# Fitting a minibinder to SCAN domain-containing protein 3

The starting design is an 84-residue minibinder that lays its second and third helices along a target helix in SCAN domain-containing protein 3, from Araneoidea spiders.

Target, possibly one domain of the protein: MSTKQTSLESFLRKKKRLSEETEMSSTSKKRVTFNRQYHESYLKYGFVGTGDFHKPKPLCIVCSNQFSNEAMKPSKLLRHLNAKHPGVKDKSLEYFERKKREHEGQKKFMRATTLIKENALRTSYLVANRIAKAKIQFTIGEELILPATKDICRELLGEAAVEKIAHVPLSADTVTRRIEEIAEDIEAQLFERINA

Starting binder: MSSKSDKKKKKENQKKIEKLIDKFEKKVKKSKSGYKKRVSDRFDRIVKRLRKIAKKFKNSPPEKQEKMLKDLEEQLEKFLVFFQ

Structure prediction before any mutation:
């Protein structure tokens, strides 16, 4: 029991790690040595602080443009607001506080959506592995498992749970690809250890 | 020091690795019918690679042979736990 789960869990952890490394490598790196701090008063210019805690960048919540840490000062922030967003330059702090909440809500939604996709992918591997071990036709994922799980979740947990389950890819072709990926990884480990 | 003792150990170890691969191939053939062609072909390729290793196995000293046998048995068991 634990040996089988440990091997699949190790593969899934490795795949998650590679995905995270790809996302980290796509973030921009700055050579700037100036470390201007964000001040809450900058919100009145339409800006929030983003990025590295030690070297934050100003982000305009009206247009979503991000600027260098060197632009983190009132004169530059105000210049952008007046030049690019004259229609809102005279708005109250309350207006920009509302915009900030909208921005935070959109960011939370995007993070939740990403997590749903990651969980759906992980679930696809777990179910595909069970189908393969049971030596059942790979079509059973889309013909029985997915519909049956939707019915169970709808009756006991509600439609929000059903929507999450609907994202799980379980076609016969998908199940095949999941098992092929696992088999390839195990083959690589086998011969790496024998050849070492 | 005795080449006679080494010869005897090598002969025994060669029988062990061939038996281990034969057992693995038999179990994999039972499992193959539940998988699509690409996965089934991968199993065949793995067995073929193990047979090549068994041919080179004769050229190793008995101590290396015994370590390879332990490592191979452990790794093949992990493989079978996944795909039995």
């Amino acid at each position: 029991m634990s040996t089988k789960q440990t091997s699949l869990e190790s593969f899934l952890r490795k795949k998650k790690r590679l995905s995270e490394e790809t996302e980290m490598s796509s973030t921009s790196k700055k050579r700037v040595t100036f470390n201007r701090q964000y001040h809450e008063s900058y919100l009145k210019y339409g800006f929030v602080g983003t990025g590295d805690f030690h070297k934050p960048k100003p982000l305009c919540i009206v247009c979503s443009n991000q600027f260098s840490n060197e632009a983190m000062k009132p004169s530059k922030l105000l210049r952008h607001l007046n030049a690019k967003h004259p229609g809102v330059k005279d708005k109250s702090l309350e207006y920009f506080e509302r915009k900030k909440r909208e921005h935070e809500g959109q960011k939370k939604f995007m993070r939740a959506t990403t997590l749903i996709k990651e969980n759906a992918l992980r679930t696809s591997y777990l179910v595909a592995n069970r189908i393969a071990k049971a030596k059942i036709q790979f079509t059973i994922g889309e013909e029985l498992i997915l519909p049956a799980t939707k019915d169970i979740c709808r009756e006991l947990l509600g439609e929000a749970a059903v929507e999450k389950i609907a994202h799980v890819p379980l076609s016969a072709d998908t199940v095949t690809r999941r098992i092929e990926e696992i088999a390839e990884d195990i083959e690589a480990q086998l011969f790496e250890r024998i050849n070492a | 020091m005795s080449s006679k003792s080494d010869k005897k150990k090598k002969k025994e170890n060669q029988k062990k690795i061939e038996k281990l691969i034969d057992k693995f191939e038999k179990k994999v053939k039972k499992s193959k019918s539940g998988y699509k062609k690409r996965v089934s072909d991968r199993f065949d390729r793995i067995v073929k690679r193990l047979r090549k290793i068994a041919k080179k196995f004769k050229n190793s000293p008995p101590e290396k042979q015994e370590k390879m046998l332990k490592d191979l048995e452990e790794q093949l068991e992990k493989f079978l736990v996944f795909f039995q």

Residues numbered above 84 belong to the target, and lower numbers are the binder's unless marked otherwise. Helix 2 sets arginines against Glu180 and Glu187, while helix 3 covers hydrophobic Ile182, Ile186, Leu190 and Ile194. All structures and binding changes here are a computer model's predictions, not measurements. Each round modifies the current lead, initially the starting design, and is compared with it.

## The binder's C-terminus and neighboring contacts

Round 1 changes Phe82 to Leu and Phe83 to Ile. Phe82 touches target Leu8, Asn129, Ile182 and Ile186, and Phe83 rests on Ala183 and Ile186. Predicted binding is reduced, and the model cannot place the binder reliably. Shrinking both rings may leave this patch underfilled.

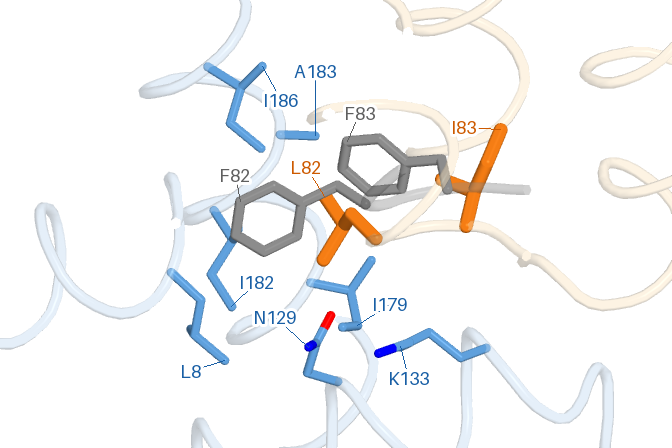
Phe82 to Leu and Phe83 to Ile near Ile182 and Ile186, with old side chains gray, new ones orange and target residues blue. Dashes in these pictures mark polar contacts in a single prediction; the description keeps to bonds found in a majority of the models.

Round 2 pairs Phe82 to Leu with Val39 to Leu, where the valine contacts Ile179 and Glu180. The pair is predicted to be neutral. Leu39 keeps Ile179, and Leu82 keeps Ile182 and Ile186, perhaps enough while Phe83 remains. The lead stays.

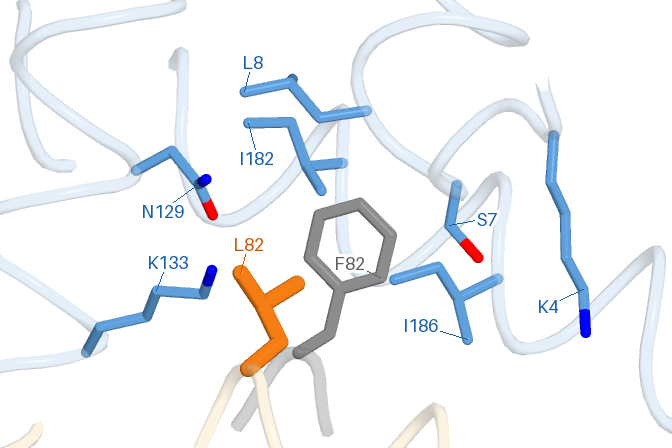
Phe82 to Leu beside Asn129, Ile182 and Ile186.

Round 3 makes Arg42 to His, Ile53 to Val, Phe79 to Ile and Phe82 to Tyr. Arg42 forms a salt bridge with Glu187, Ile53 touches Phe191 and Ile194, and Phe79 meets Ile186. Computed binding goes down. Tyr82 gains a hydrogen bond to Asn129, but His42 offers Glu187 only a hydrogen bond, and the lost charge pair may contribute.

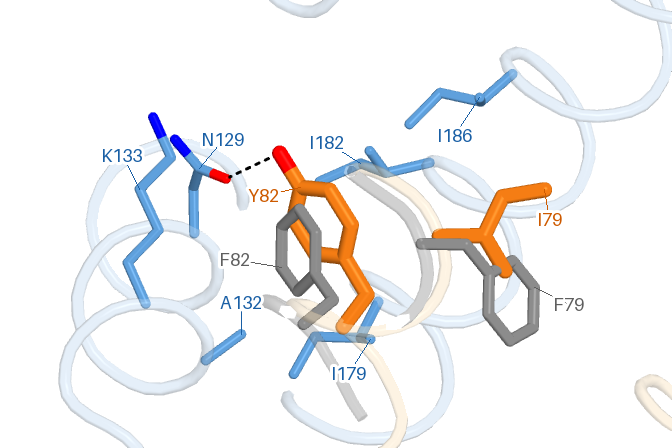
Phe82 to Tyr and Phe79 to Ile near Asn129 and Ile186, with the old binder overlaid on the new pose.

Round 4 tries Lys36 to Gln, Arg49 to Gly, Leu76 to Met and Phe79 to Leu. The originals contact Phe138 and Thr176, Glu187 and Phe191, Leu190, and Ile186, respectively. This is a poorer predicted binder, with no dependable pose. Glycine is one suspect, since it removes a salt-bridging side chain and tends to destabilize helices.

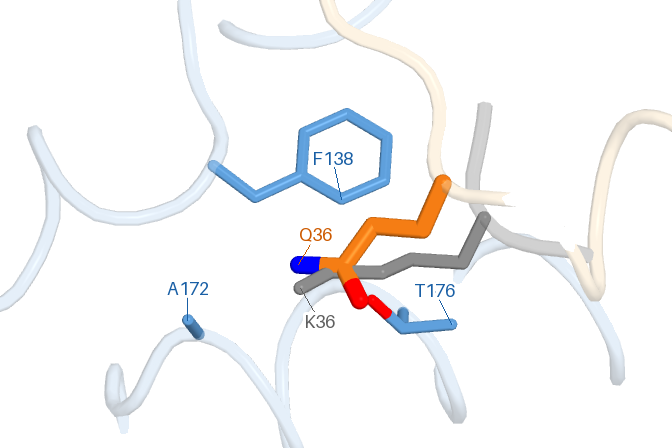
Lys36 to Gln near Phe138 and Thr176.

In round 5 the substitutions are Val39 to Ile, Leu50 to Phe, Phe83 to Tyr and Gln84 to Asp. Leu50 lies against Phe191, and Gln84 has a backbone hydrogen bond with Lys135. The set is computed to be strongly unfavorable. Placement becomes uncertain, so crowding by the three larger residues is only a guess.

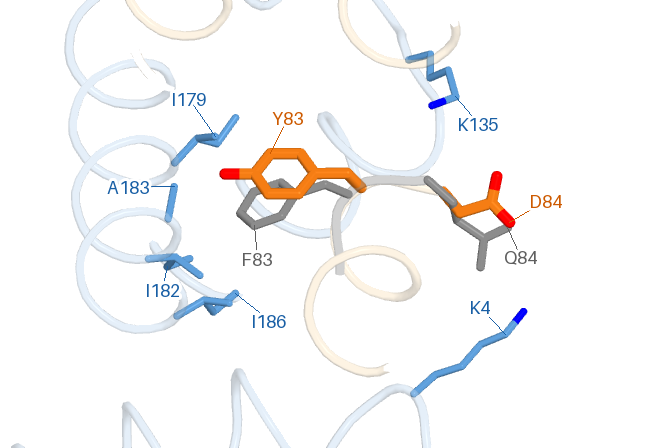
Phe83 to Tyr and Gln84 to Asp near Lys135, Ala183 and Ile186.

## The loop before helix 2 and the face of helix 3

Round 6 changes Lys36 to Pro, in the loop touching Phe138 and Thr176, and Leu72 to Ile, against Ile194. Predicted binding is improved, and this becomes the current lead. Both positions keep their partners, while Val39 adds Ala183. Proline may stiffen the loop, though its effect cannot be separated from the isoleucine's.

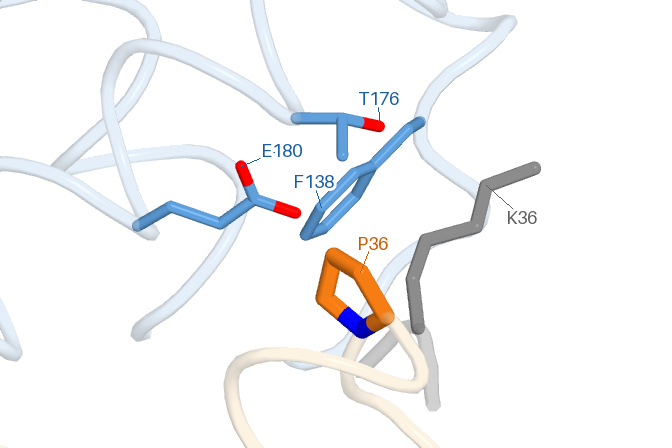
Lys36 to Pro beside Phe138 and Thr176.

Round 7 combines Arg38 to Lys, Glu63 to Lys, Gln75 to Lys and Leu76 to Phe. Arg38 pairs with Glu180, Glu63 has no lasting partner, Gln75 touches Leu190 and Arg193, and Leu76 touches Leu190. Predicted binding is essentially unchanged, and the lead stays. Lys75 hydrogen-bonds to the backbone of Gln189 and Leu190, but the Glu180 salt bridge and Phe83's contacts disappear, so gains and losses may cancel.

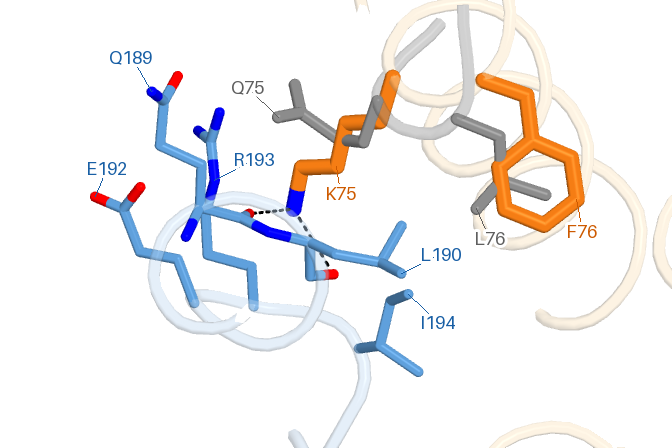
Gln75 to Lys and Leu76 to Phe near Gln189, Leu190 and Arg193, with the old binder overlaid on the new pose.

Round 8 joins Asn59 to Gly, in a loop without steady target contact, to Phe82 to Leu, where the ring now meets Asn129, Ile182 and Ile186. Computed binding goes down. Leu82 loses Asn129, and Leu76 leaves Leu190. Since Leu82 was tolerated in round 2, context or the glycine probably matters.

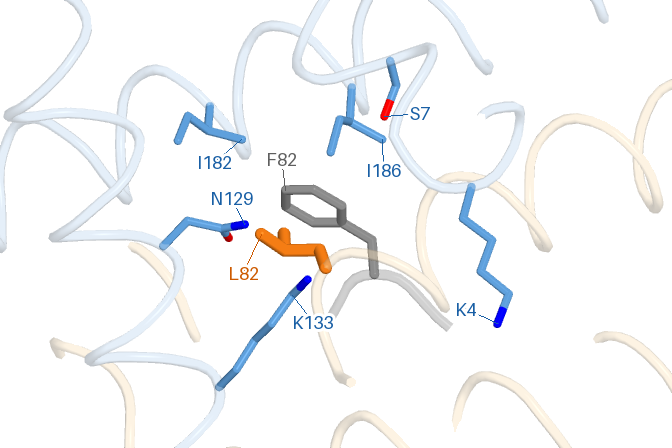
Phe82 to Leu near Asn129, Ile182 and Ile186.

Round 9 replaces both rings at the Ile186 patch, with Phe82 to Gln and Phe83 to Met. The change is predicted to be neutral and is not kept. Gln82 contacts target Ser7 and Ile186, while Met83 only grazes Ile186. These sparse contacts do not explain the tolerance.

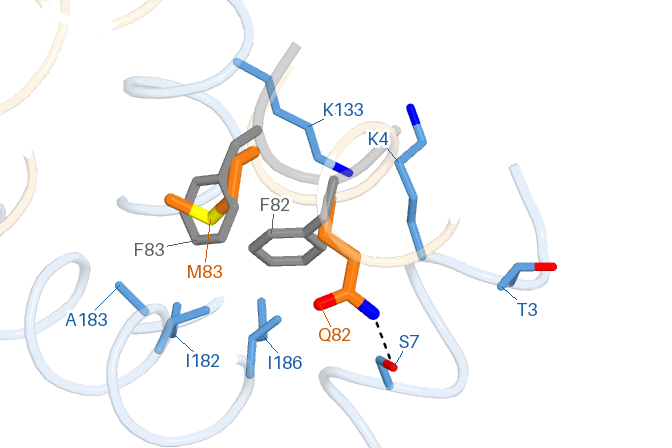
Phe82 to Gln and Phe83 to Met near target Ser7, Ile182 and Ile186.

Round 10 makes Ser40 to Ala, Lys58 to Arg, Asp71 to Val and Lys78 to Glu. The first three have no steady target contact, while Lys78 sits near the similarly charged Arg193. The result is a better predicted binder and the new lead. Glu78 forms a salt bridge with Arg193, and Val71 reaches Ile194. Turning repulsion into attraction and adding hydrophobic contact are both plausible causes.

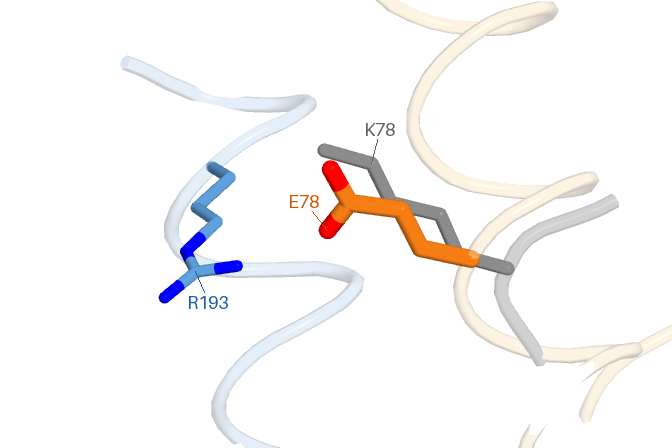
Lys78 to Glu opposite Arg193.

## Both helices along the stretch from Ile179 to Ile194

Round 11 tries Arg42 to Tyr, Ile46 to Tyr, Leu50 to Phe and Phe82 to Ser. The first three line Ala183 through Phe191, and Phe82 now touches target Lys4, target Ser7 and Ile186. Computed binding goes down sharply, and no reliable pose emerges. Three new rings may overcrowd helix 2 while removing a salt bridge to Glu187.

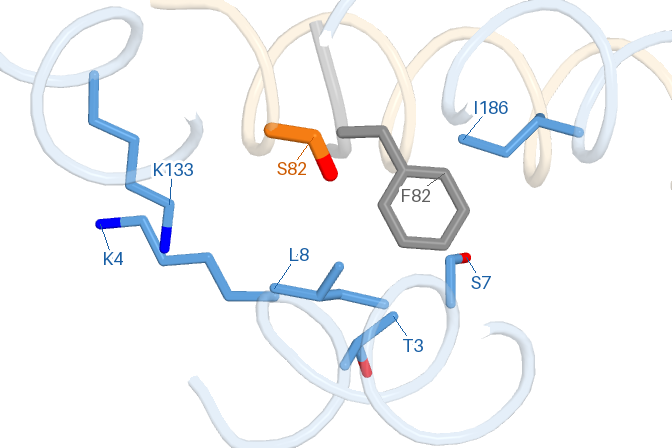
Phe82 to Ser near target Lys4, target Ser7 and Ile186.

Round 12 takes Val39 to Leu, against Ile179, Glu180 and Ala183, and Phe83 to Ile, against Ala183 and Ile186. The pair is predicted to be deleterious. Leu39 loses Ala183, and Ile83 holds no steady contact, suggesting it is too short for this spot.

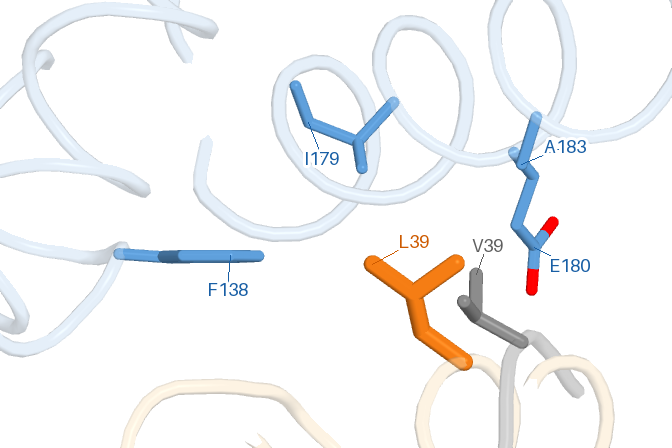
Val39 to Leu near Ile179, Glu180 and Ala183.

Round 13 combines Gln75 to Lys, beside Leu190 and Arg193, with Phe82 to Leu at the Ile186 patch. Predicted binding is reduced. Lys75 hydrogen-bonds to Gln189 but brings positive charge close to Arg193, and Leu82 only skims its neighbors. Either could be costly.

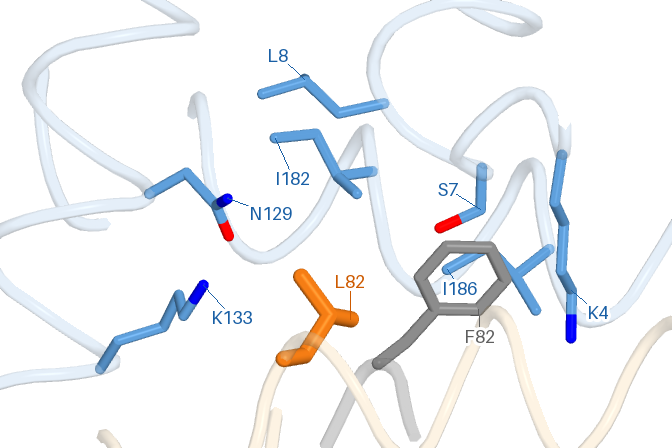
Phe82 to Leu near Lys133, Ile182 and Ile186.

Round 14 repeats Gln75 to Lys alongside Leu80 to Ser, a position with no steady target contact. This is computed to be unfavorable. Lys75 again approaches Arg193, a repulsion not seen in round 7 that may matter here. Ser80 could also weaken the binder's own packing.

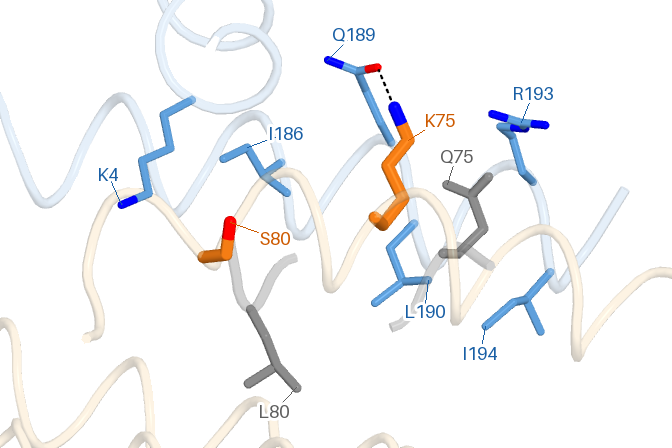
Gln75 to Lys and Leu80 to Ser near Gln189, Leu190 and Arg193.

Round 15 makes Arg38 to Lys, Arg42 to Tyr, Ile72 to Asn and Phe83 to His. The arginines pair with Glu180 and Glu187, Ile72 touches Ile194, and Phe83 covers Ala183 and Ile186. This is a much poorer predicted binder, with no trustworthy pose. Losing Arg42 while making two hydrophobic contacts polar may be too much together.

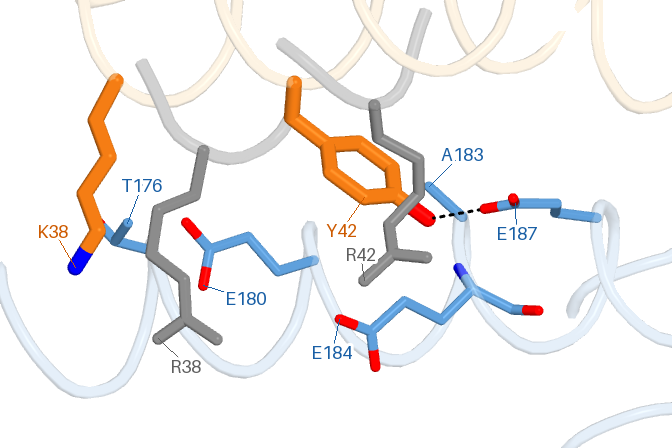
Arg42 to Tyr and Arg38 to Lys near Glu180, Glu184 and Glu187.

Round 16 changes Arg49 to Trp and Ile72 to Val. Arg49 pairs with Glu187 and touches Phe191, while Ile72 meets Ile194. Computed binding goes down. Val72 keeps Ile194, and Trp49 spreads over Leu190, Phe191 and Ile194, but Ile46, Leu50 and Ile53 all lose Phe191. The ring seems to displace existing packing while giving up a salt bridge.

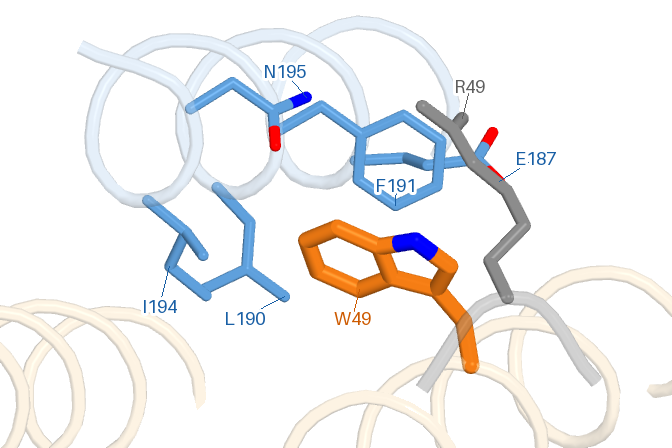
Arg49 to Trp near Glu187, Leu190, Phe191 and Ile194.

Round 17 pairs Arg38 to Lys, at the Glu180 salt bridge, with Leu50 to Asp, against Phe191. The pair is predicted to be strongly beneficial and becomes the lead. The binder shifts, putting Lys38 on Thr176 and Asp50 on Leu190. Ser33 gains a backbone hydrogen bond with Lys135, and Tyr35 bonds to the backbone of Ala132. Aspartate is an odd partner for leucine, so the gain probably reflects the new seating. Lys38 brought no predicted gain in its earlier combinations, but neither substitution is tested alone.

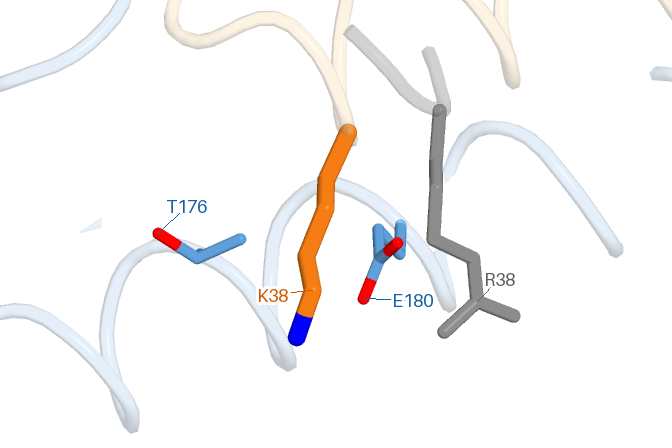
Arg38 to Lys near Thr176 and Glu180.

## What the target wants from a binder

The round 17 design is the best overall, with a confidently modeled interface and far better predicted binding than the start. It carries the substitutions from rounds 6, 10 and 17.

Final binder: MSSKSDKKKKKENQKKIEKLIDKFEKKVKKSKSGYPKKVADRFDRIVKRDRKIAKKFRNSPPEKQEKMLKVIEEQLEEFLVFFQ

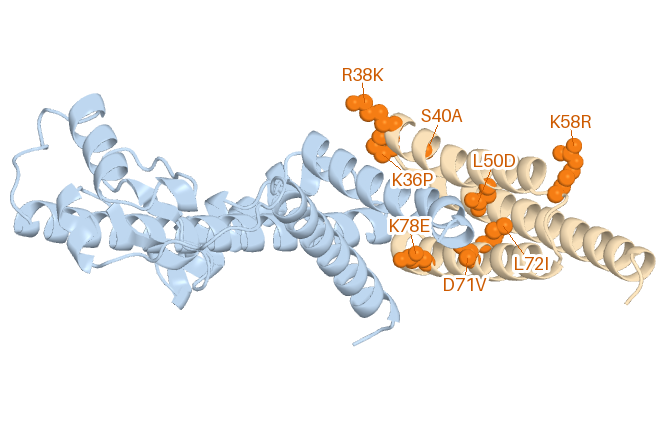
The final complex, with the target pale blue, the binder pale orange and side chains that differ from the start as orange spheres.

The predictions favor hydrophobic cover along the target helix. Val39, Phe43, Ile46, Phe82 and Phe83 occupy the region from Ile179 to Ile186, while Ile53, Phe57, Met68, Val71 and Ile72 cover Leu190 through Ile194. At the loop, Tyr35 and Pro36 meet Phe138, with backbone hydrogen bonds to Lys135 nearby.

They also favor complementary charge: arginines at 45 and 49 facing Glu187, and an acid near Arg193. In the final pose that acid is Glu74, while Glu78 hydrogen-bonds to Gln189 and sits near the similarly charged Asp185. Asp50 is favored only as tested, with Lys38 in the shifted pose.

The predictions discourage new aromatic bulk at 42, 46, 49 and 50, positive charge near Arg193, and isoleucine at 83, although each was tested alongside other changes. Phenylalanine is the safer choice at 82 and 83, but some replacements are predicted to be tolerated.